The target was a J domain-containing protein from Bacteroidota, possibly a single domain of it: MANRFLTGYKTYNTKDGYGNPSEWKKAFQQRMSVDEAKGILSSGEKTPHEILGVSKDATTKQIKTAYHNLLHIWHPDKNPDRLEEATTMTRKIVAAYTLLTE

The starting binder was a nanobody (VHH): EVQLQASGGGLVQAGGSLRLSCAASRSDISNNVAGWYRQAPGKQRELVASIGPGGVAHYPDSVKGRFAISRDNAENTVYLQMNSLKPEDTAVYYCNTFDDDGRAFWGQGTQVTVSS

The two are predicted to dock like this:
């Protein structure tokens, strides 16, 4: 599991930074409540479905798939020149998932 | 396993436009997020656009308003329309997506060169 996204691609630059996506992903997921999620999204213009890029009739599987895809994309290691933006977007992604799976 | 073929790069003058294509084969990618990244010489790869299976796009601030990602699920293809190009957009552009197990797949890069 941990090495699957490396099989088709080089990741030489990730070794120098905080590059363990499963650990910070786990920290975000485990600590976010519904109330926190509502707070994070309350000032935003996008719905939870729009944040995850899924239709309003998306299945639970489609929601989970999009969630994991987006976390992979917005990982701080993939966005080193915009760490604050990546962290903010990641919190929104986790919040959207929390609300859609409550 | 998904295979991705990126194309559409080239040389263009500042202010110009290019349209990149990312054609997928061997699997339908319509249920997964797809993205475009770029890597300039001496810089790390950075995300420039992502699009979800429902067609909703996200952009970093550096390209917002100038780049537009889209998808055509019938053609199993993802596009990146790049407008108002600047010399700093010069990079190799890569597309990616995922399979239903979360494994990431990447296309070969296509070079975009924007001359001043």
């Amino acid at each position: 599991m941990a090495n699957r996204f490396l099989t088709g691609y080089k990741t030489y630059n990730t070794k120098d930074g905080y590059g363990n996506p499963s650990e910070w992903k786990k920290a975000f997921q485990q600590r976010m409540s519904v109330d926190e999620a509502k707070g994070i999204l309350s000032s935003g213009e996008k719905t939870p479905h729009e944040i995850l890029g899924v239709s309003k009739d998306a299945t639970t599987k489609q929601i989970k798939t999009a969630y994991h895809n987006l976390l992979h994309i917005w990982h701080p290691d993939k966005n080193p020149d915009r760490l604050e933006e990546a962290t903010t977007m990641t919190r929104k992604i986790v919040a959207a998932y929390t609300l859609l799976t409550e | 396993e998904v295979q991705l073929q990126a194309s559409g790069g080239g040389l263009v003058q500042a202010g110009g436009s290019l349209r990149l294509s990312c054609a997928a084969s061997r699997s339908d990618i319509s249920n997964n997020v797809a993205g475009w990244y770029r890597q300039a010489p001496g810089k790390q790869r950075e995300l420039v656009a992502s699009i979800g299976p429902g067609g909703v796009a996200h952009y970093p601030d550096s390209v917002k308003g100038r780049f537009a990602i889209s998808r055509d699920n019938a053609e199993n293809t993802v596009y990146l329309q790049m407008n108002s190009l600047k010399p700093e957009d010069t990079a190799v552009y890569y597309c990616n997506t995922f399979d239903d197990d979360g494994r990431a797949f990447w296309g070969q890069g296509t070079q975009v060169t924007v001359s001043s």

The site combined helices and loops of the target. Its helical residues Ala66, Asn69, Leu70, His72, Ile73 and Trp74 met the binder's CDR1, CDR3 and neighbouring framework, while Lys46, Glu50, Ile51 and the loop residues Gly53 and Val54 faced CDR2. The target's Arg82 and Glu85 lay against the binder's framework.

All structures and effects described here were predicted by a structural model, and none was verified by experiment. Each step made one replacement in the working design, the best sequence up to that point. Residues are numbered sequentially along each chain, without an antibody numbering scheme.

## Step 1: Asp101 to Glu

The binder's Asp101, in CDR3, had no steady contact with the target and was changed to Glu. Predicted affinity was neither raised nor lowered. Glu101 also found no steady partner, so lengthening an acidic side chain here probably mattered little. Asp101 was kept.

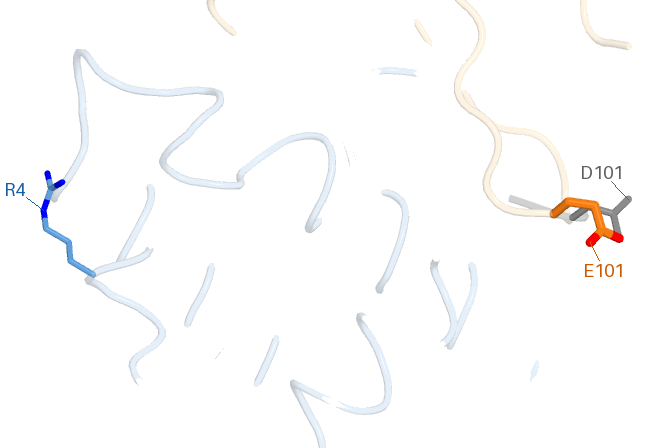
Asp101 to Glu near the target's Arg4, with the old side chain gray, the new one orange and the target's residues blue. Here and below, any dashes link polar atoms that lie close in one sampled model; the text goes by what most predictions agree on, which may be fewer bonds.

## Step 2: Gly54 to Lys

In CDR2, Gly54 formed a backbone-to-backbone hydrogen bond with the target's Gly53. With Lys installed, the nanobody was predicted to be a far inferior binder, and the model could not place it reliably. Backbones that approach so closely may leave too little room for a long side chain. Gly54 stayed.

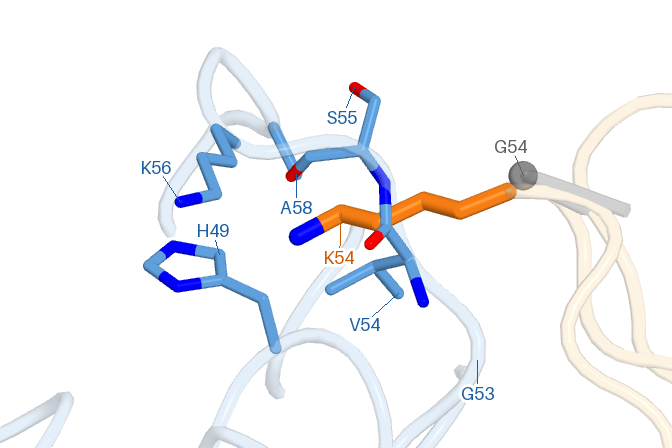
Gly54 to Lys, laid onto the earlier design's pose, with the target's Gly53, Val54 and Ser55.

## Step 3: Phe98 to Trp

Phe98, in CDR3, rested against the target's Asn69, His72 and Ile73. Replacing it with Trp greatly reduced predicted binding. No dependable pose emerged, but the larger indole may have been too bulky for the space along this helix. The replacement was discarded.

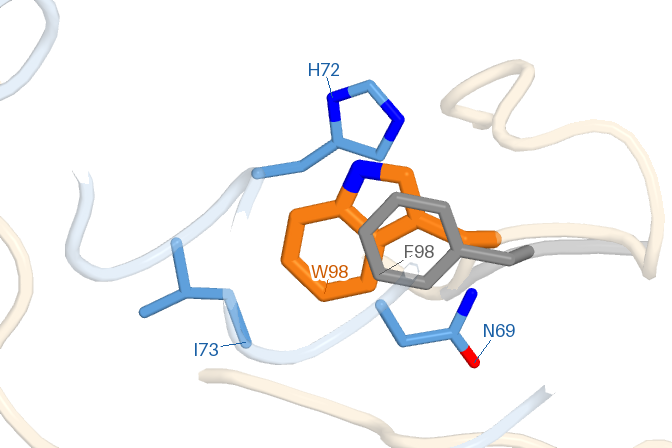
Phe98 to Trp beside the target's Asn69, His72 and Ile73.

## Step 4: Ile29 to Leu

Ile29, a CDR1 residue without a stable target contact, was exchanged for its isomer Leu. Modelled binding worsened, and the position of the binder became uncertain. The contacts did not explain this, although the altered branching might have disturbed the shape of CDR1. Ile29 was retained.

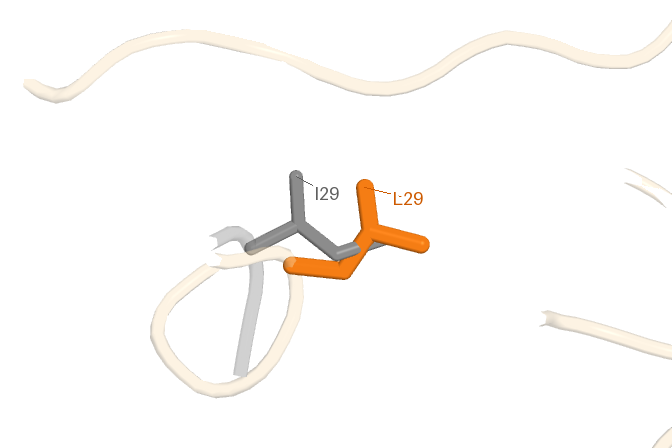
Ile29 to Leu, with no target residue close enough to be drawn.

## Step 5: Gly54 to Asn

The binder's Gly54, hydrogen bonded through its backbone to the target's Gly53, was next changed to Asn. Relative to the working design, this made the predicted interaction weaker and left the pose in doubt. The penalty was smaller than with Lys, but even a mid-sized polar group seemed to fit poorly. Gly54 remained.

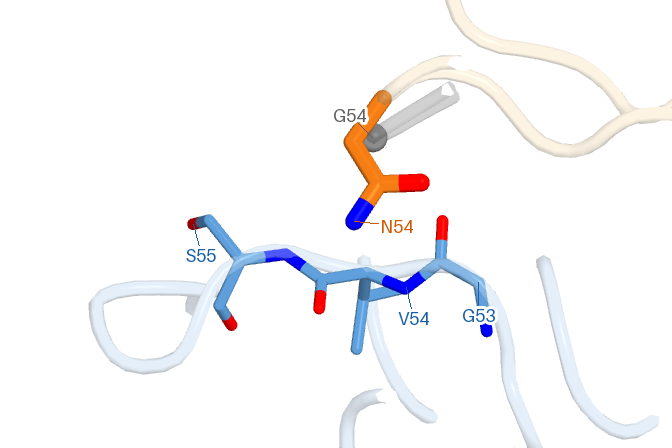
Gly54 to Asn with the target's Gly53, Val54 and Ser55.

## Step 6: Pro53 to Asn

Pro53, in CDR2, lay against the target's Val54. Its replacement with Asn was expected to lower affinity sharply, and no reliable complex was obtained. Proline offers a nonpolar surface and restrains the backbone, and the loss of either could have unsettled this turn. Pro53 was kept.

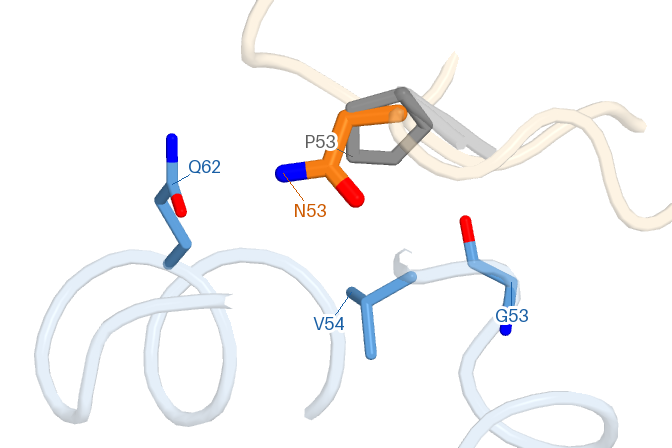
Pro53 to Asn, laid onto the earlier design's pose, with the target's Gly53, Val54 and Gln62.

## Step 7: Gly54 to Ala

Gly54, with its backbone hydrogen bond to the target's Gly53, was changed to Ala. Predicted affinity was raised substantially over that of the working design.

Ala54 preserved the hydrogen bond and added packing against the target's Val54. Elsewhere, the backbone of the binder's Ala57 gained a hydrogen bond to the target's Lys46, and the binder's Asp61 settled against the target's Glu85. A methyl group was probably small enough to fit while supplying nonpolar contact, and it may also have stiffened the turn. Ala54 entered the working design.

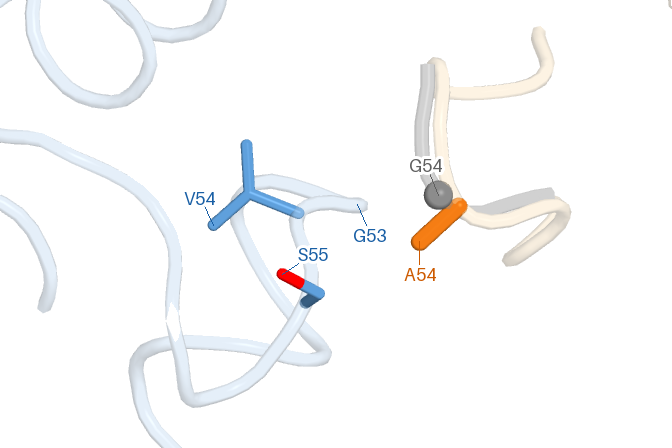
Gly54 to Ala with the target's Gly53, Val54 and Ser55.

## Step 8: Val33 to Asn

Val33, in CDR1, nestled among the target's Ala66, Asn69, Leu70 and Ile73, and its backbone hydrogen bonded to Asn69. With Asn in its place, the model predicted a much poorer binder.

Asn33 kept these contacts except the one with Ala66. Further away, the binder lost the hydrogen bonds from its Ser50 to the target's Trp74 and from its Ala57 and His58 to the target's Lys46. An amide pressed into this largely nonpolar patch may have shifted the whole binder. Val33 stayed.

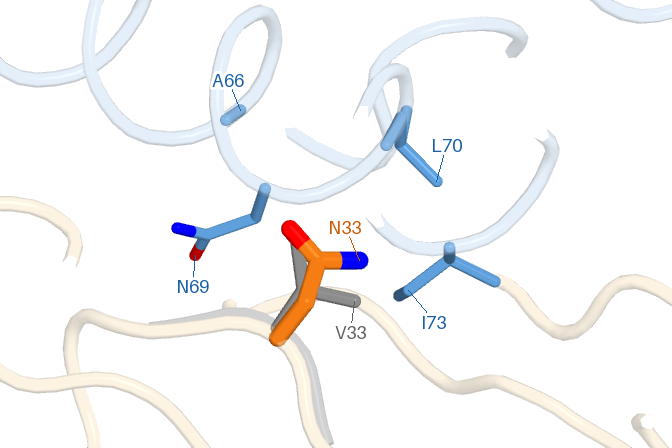
Val33 to Asn among the target's Ala66, Asn69, Leu70 and Ile73.

## Step 9: Ala104 to Glu

Ala104, in CDR3, only grazed the target's His72. Changing it to Glu boosted predicted binding. The new side chain made only glancing contact with the target's Lys78, so no firm bond accounted for the gain, though attraction between the opposite charges was a plausible contributor. Glu104 was carried forward.

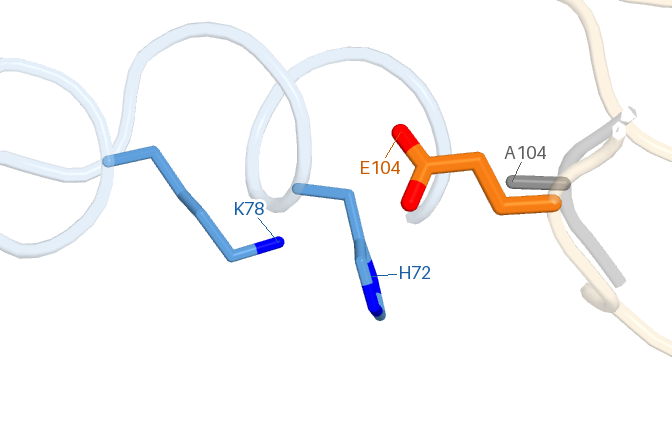
Ala104 to Glu near the target's His72 and Lys78.

## Step 10: Asn32 to Glu

The CDR1 residue Asn32, which hydrogen bonded to the target's Asn69, was replaced with Glu. Computed binding worsened greatly.

Glu32 merely brushed the target's Thr65 and Asn69. The binder's Val33 lost its backbone hydrogen bond to Asn69, while its Val56 gained contact with the target's Lys46. A carboxylate with no positive partner probably suited this surface badly and pulled the neighbouring backbone out of position. The replacement was dropped.

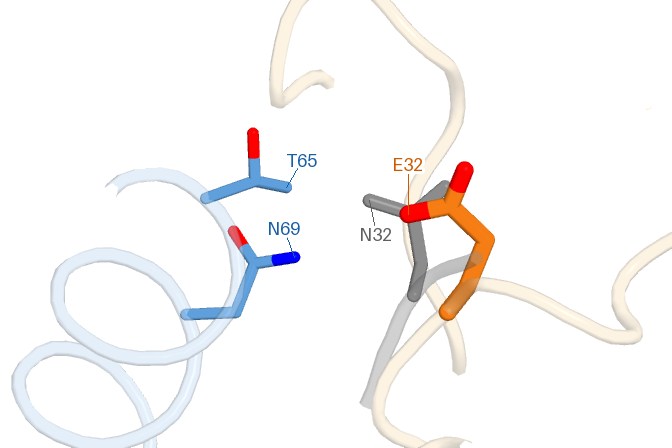
Asn32 to Glu beside the target's Thr65 and Asn69.

## Step 11: Gly55 to Arg

Gly55, in CDR2, was in marginal contact with the target's Gly53. Replacing it with Arg made the predicted interaction weaker. Arg55 had the same marginal contact, so the interface offered no explanation; the turn may have needed the backbone freedom of glycine. Gly55 was retained.

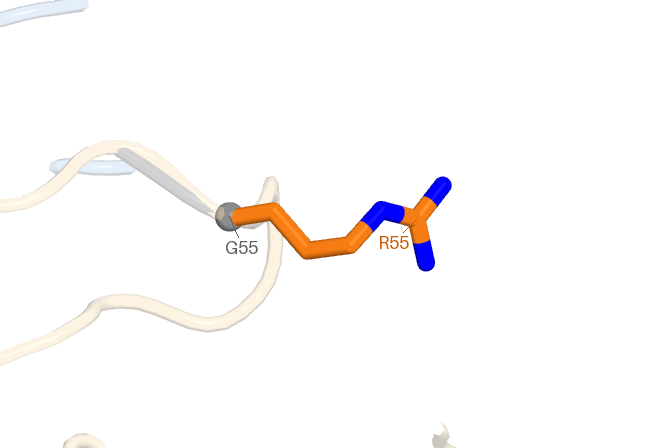
Gly55 to Arg, with no target residue close enough to be drawn.

## Step 12: Phe98 to Pro

The binder's Phe98, lying on the target's Asn69, His72 and Ile73, was changed to Pro. This was expected to lower affinity. Pro98 touched the same residues, and the binder's Glu104 even gained a salt bridge to the target's Lys78. The smaller ring presumably covered the helix less fully, or strained CDR3. Phe98 stayed.

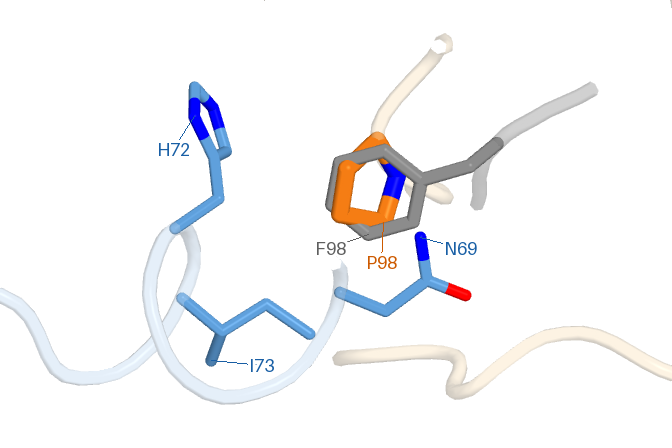
Phe98 to Pro against the target's Asn69, His72 and Ile73.

## Step 13: Ala54 to Glu

In the working design, Ala54 hydrogen bonded to the backbone of the target's Gly53 and sat against its Val54 and Ser55. When it became Glu, predicted affinity was lowered steeply, and the binder could not be positioned with certainty. Since Lys, Asn and Glu all fared badly here, size or polarity was a likelier cause than the sign of the charge. Ala54 was kept.

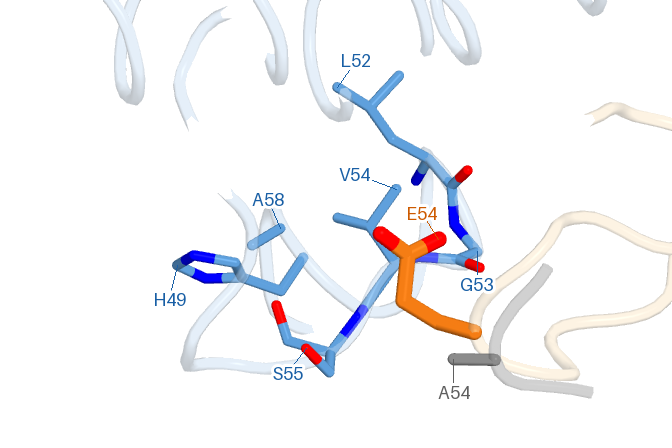
Ala54 to Glu, laid onto the earlier design's pose, with the target's Leu52, Gly53, Val54 and Ser55.

## Step 14: Phe98 to Gly

Phe98 was next replaced with Gly, removing the ring that met the target's Asn69, His72 and Ile73. The resulting nanobody was predicted to be a far inferior binder, with no trustworthy pose. Taken with Trp and Pro, this suggested that the space needed filling and that a phenyl ring was about the proper size. Phe98 remained.

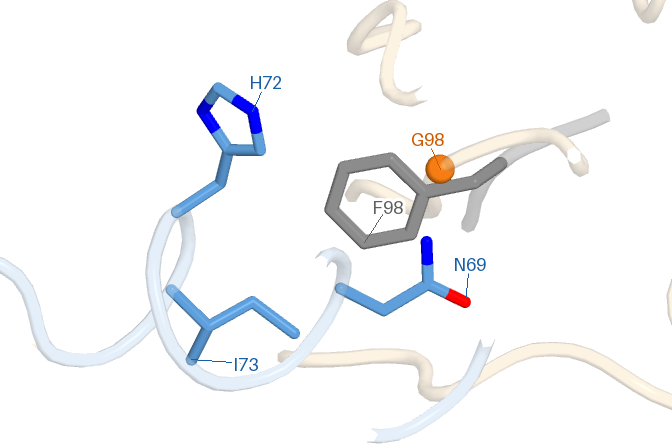
Phe98 to Gly with the target's Asn69, His72 and Ile73.

## Step 15: Asn32 to Tyr

The binder's Asn32, hydrogen bonded to the target's Asn69, was changed to Tyr. This increased predicted binding. Tyr32 gave up the hydrogen bond and instead lay against the target's Thr65. A broad, uncharged ring apparently more than repaid the lost bond, which Glu had failed to do. Tyr32 joined the working design.

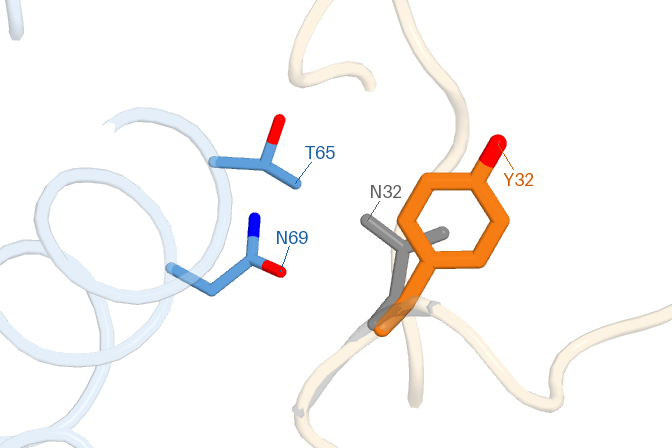
Asn32 to Tyr beside the target's Thr65 and Asn69.

## Step 16: Tyr32 to Phe

Tyr32, resting on the target's Thr65, was replaced with Phe, which lacks only the hydroxyl. Modelled binding held. Phe32 met Thr65 as well, suggesting that the ring supplied the benefit and the hydroxyl added little. Tyr32 was retained.

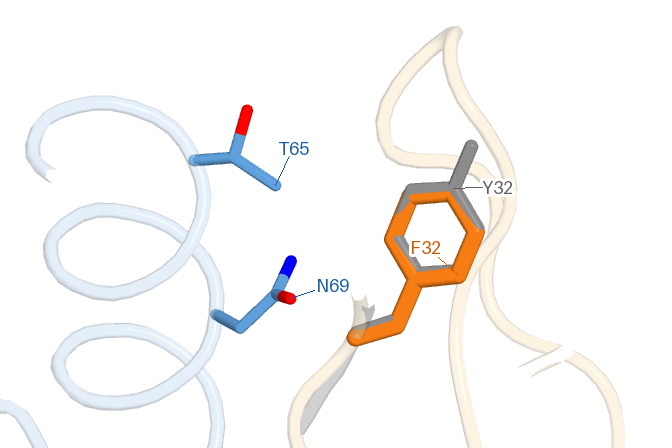
Tyr32 to Phe beside the target's Thr65 and Asn69.

## Step 17: Val33 to Ser

Val33, which contacted the target's Ala66, Asn69, Leu70 and Ile73, was changed to Ser. The predicted interaction was neither appreciably stronger nor weaker.

Ser33 touched only Asn69 but preserved the backbone hydrogen bond to it. Valine's wider packing therefore seemed dispensable in this design, and the earlier penalty for Asn more likely arose from fitting in a larger polar group than from lost contact. Val33 was kept.

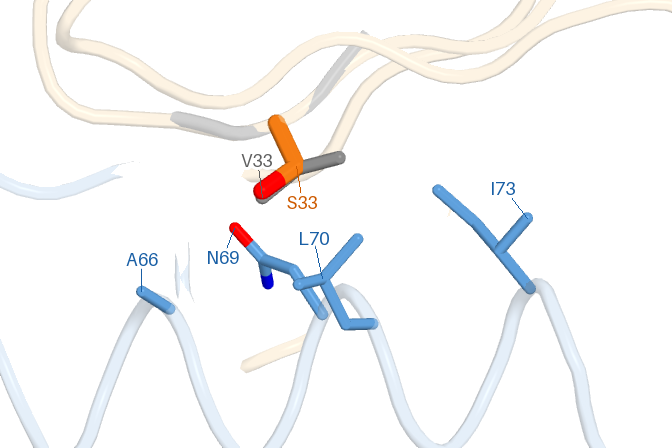
Val33 to Ser among the target's Ala66, Asn69, Leu70 and Ile73.

## Step 18: Asn31 to His

Asn31, in CDR1, only skimmed the target's Gln62 and Thr65. Its replacement with His was expected to leave affinity essentially intact. His31 made the same faint contacts, as might be anticipated at the rim of an interface. Asn31 stayed.

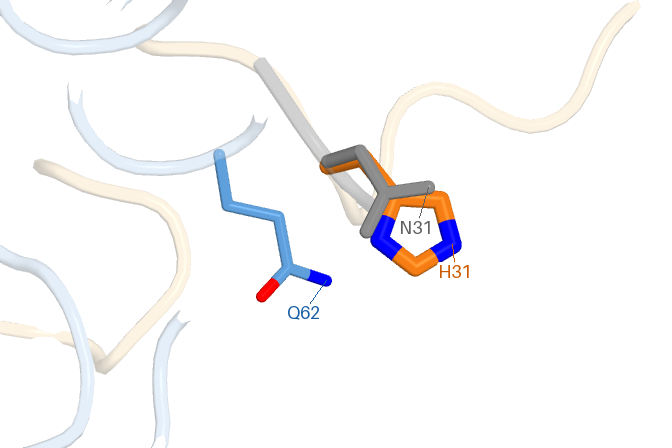
Asn31 to His near the target's Gln62.

## Step 19: Tyr59 to Trp

Tyr59, at the end of CDR2, lightly touched the target's Trp74 and Glu85. When it was changed to Trp, predicted affinity was lowered. The contacts were unchanged and gave no reason, although the larger ring might have disturbed the binder's adjacent His58 and Pro60, both interface residues. Tyr59 was retained.

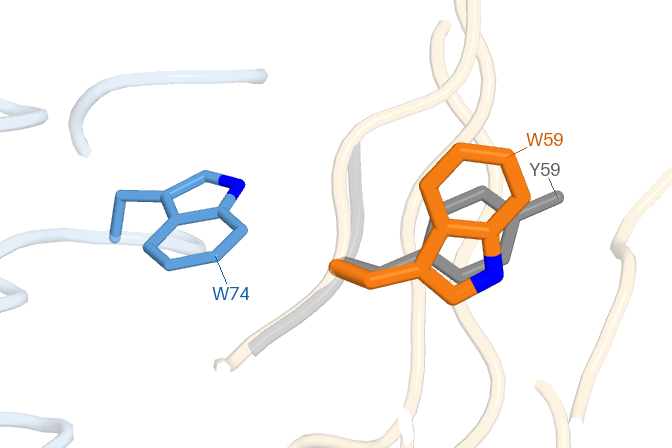
Tyr59 to Trp near the target's Trp74.

## The resulting design

The best design overall carried Asn32 to Tyr, Gly54 to Ala and Ala104 to Glu: EVQLQASGGGLVQAGGSLRLSCAASRSDISNYVAGWYRQAPGKQRELVASIGPAGVAHYPDSVKGRFAISRDNAENTVYLQMNSLKPEDTAVYYCNTFDDDGREFWGQGTQVTVSS

It was predicted to bind far better than the starting nanobody, and its interface was modelled with confidence. In this complex, the binder's Glu104 packed against the target's His72 and hydrogen bonded to it, so its partner varied between models.

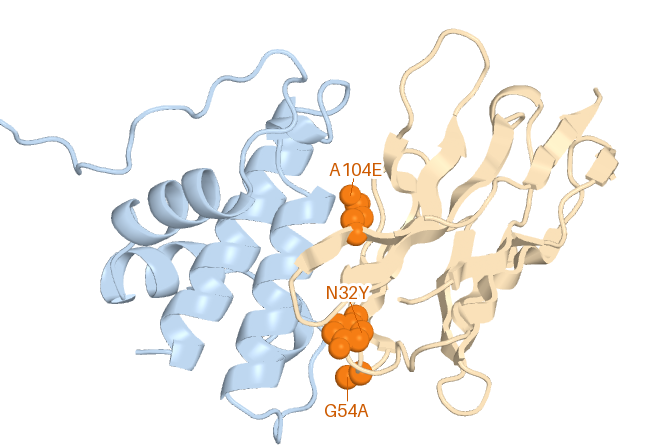
The whole final complex, with the target pale blue, the binder pale orange and the side chains that differ from the start as orange spheres.

## What the target wants from a binder

At the target's Gly53 and Val54, the predictions favored a close backbone hydrogen bond and a very small nonpolar side chain. Ala was best at binder position 54, flanked by Pro53 and Gly55. Longer polar or charged residues in this turn were disfavored.

Along the target's helix from Thr65 to Ile73, they favored Tyr or Phe at binder position 32, a compact Val or Ser at 33 with its backbone bonded to the target's Asn69, and Phe at 98. Glu was preferred to Ala at binder position 104, within reach of the target's His72 and Lys78. The replacements to avoid were Glu at 32, Asn at 33, and Trp, Pro or Gly at 98. Little direct contact did not guarantee tolerance: the binder's positions 31 and 101 accepted the changes tried, whereas Ile29 and Tyr59 were better left alone.

The remaining interface was never varied, so its preferences were untested. The binder's His58 bonded to the target's Lys46 and Ile51, its Leu47 and Ser50 met the target's Ile73 and Trp74, and its Glu46 formed a salt bridge with the target's Arg82. Around these contacts, the predictions favored a small side chain against the target's loop and well-fitted aromatic rings along its helix.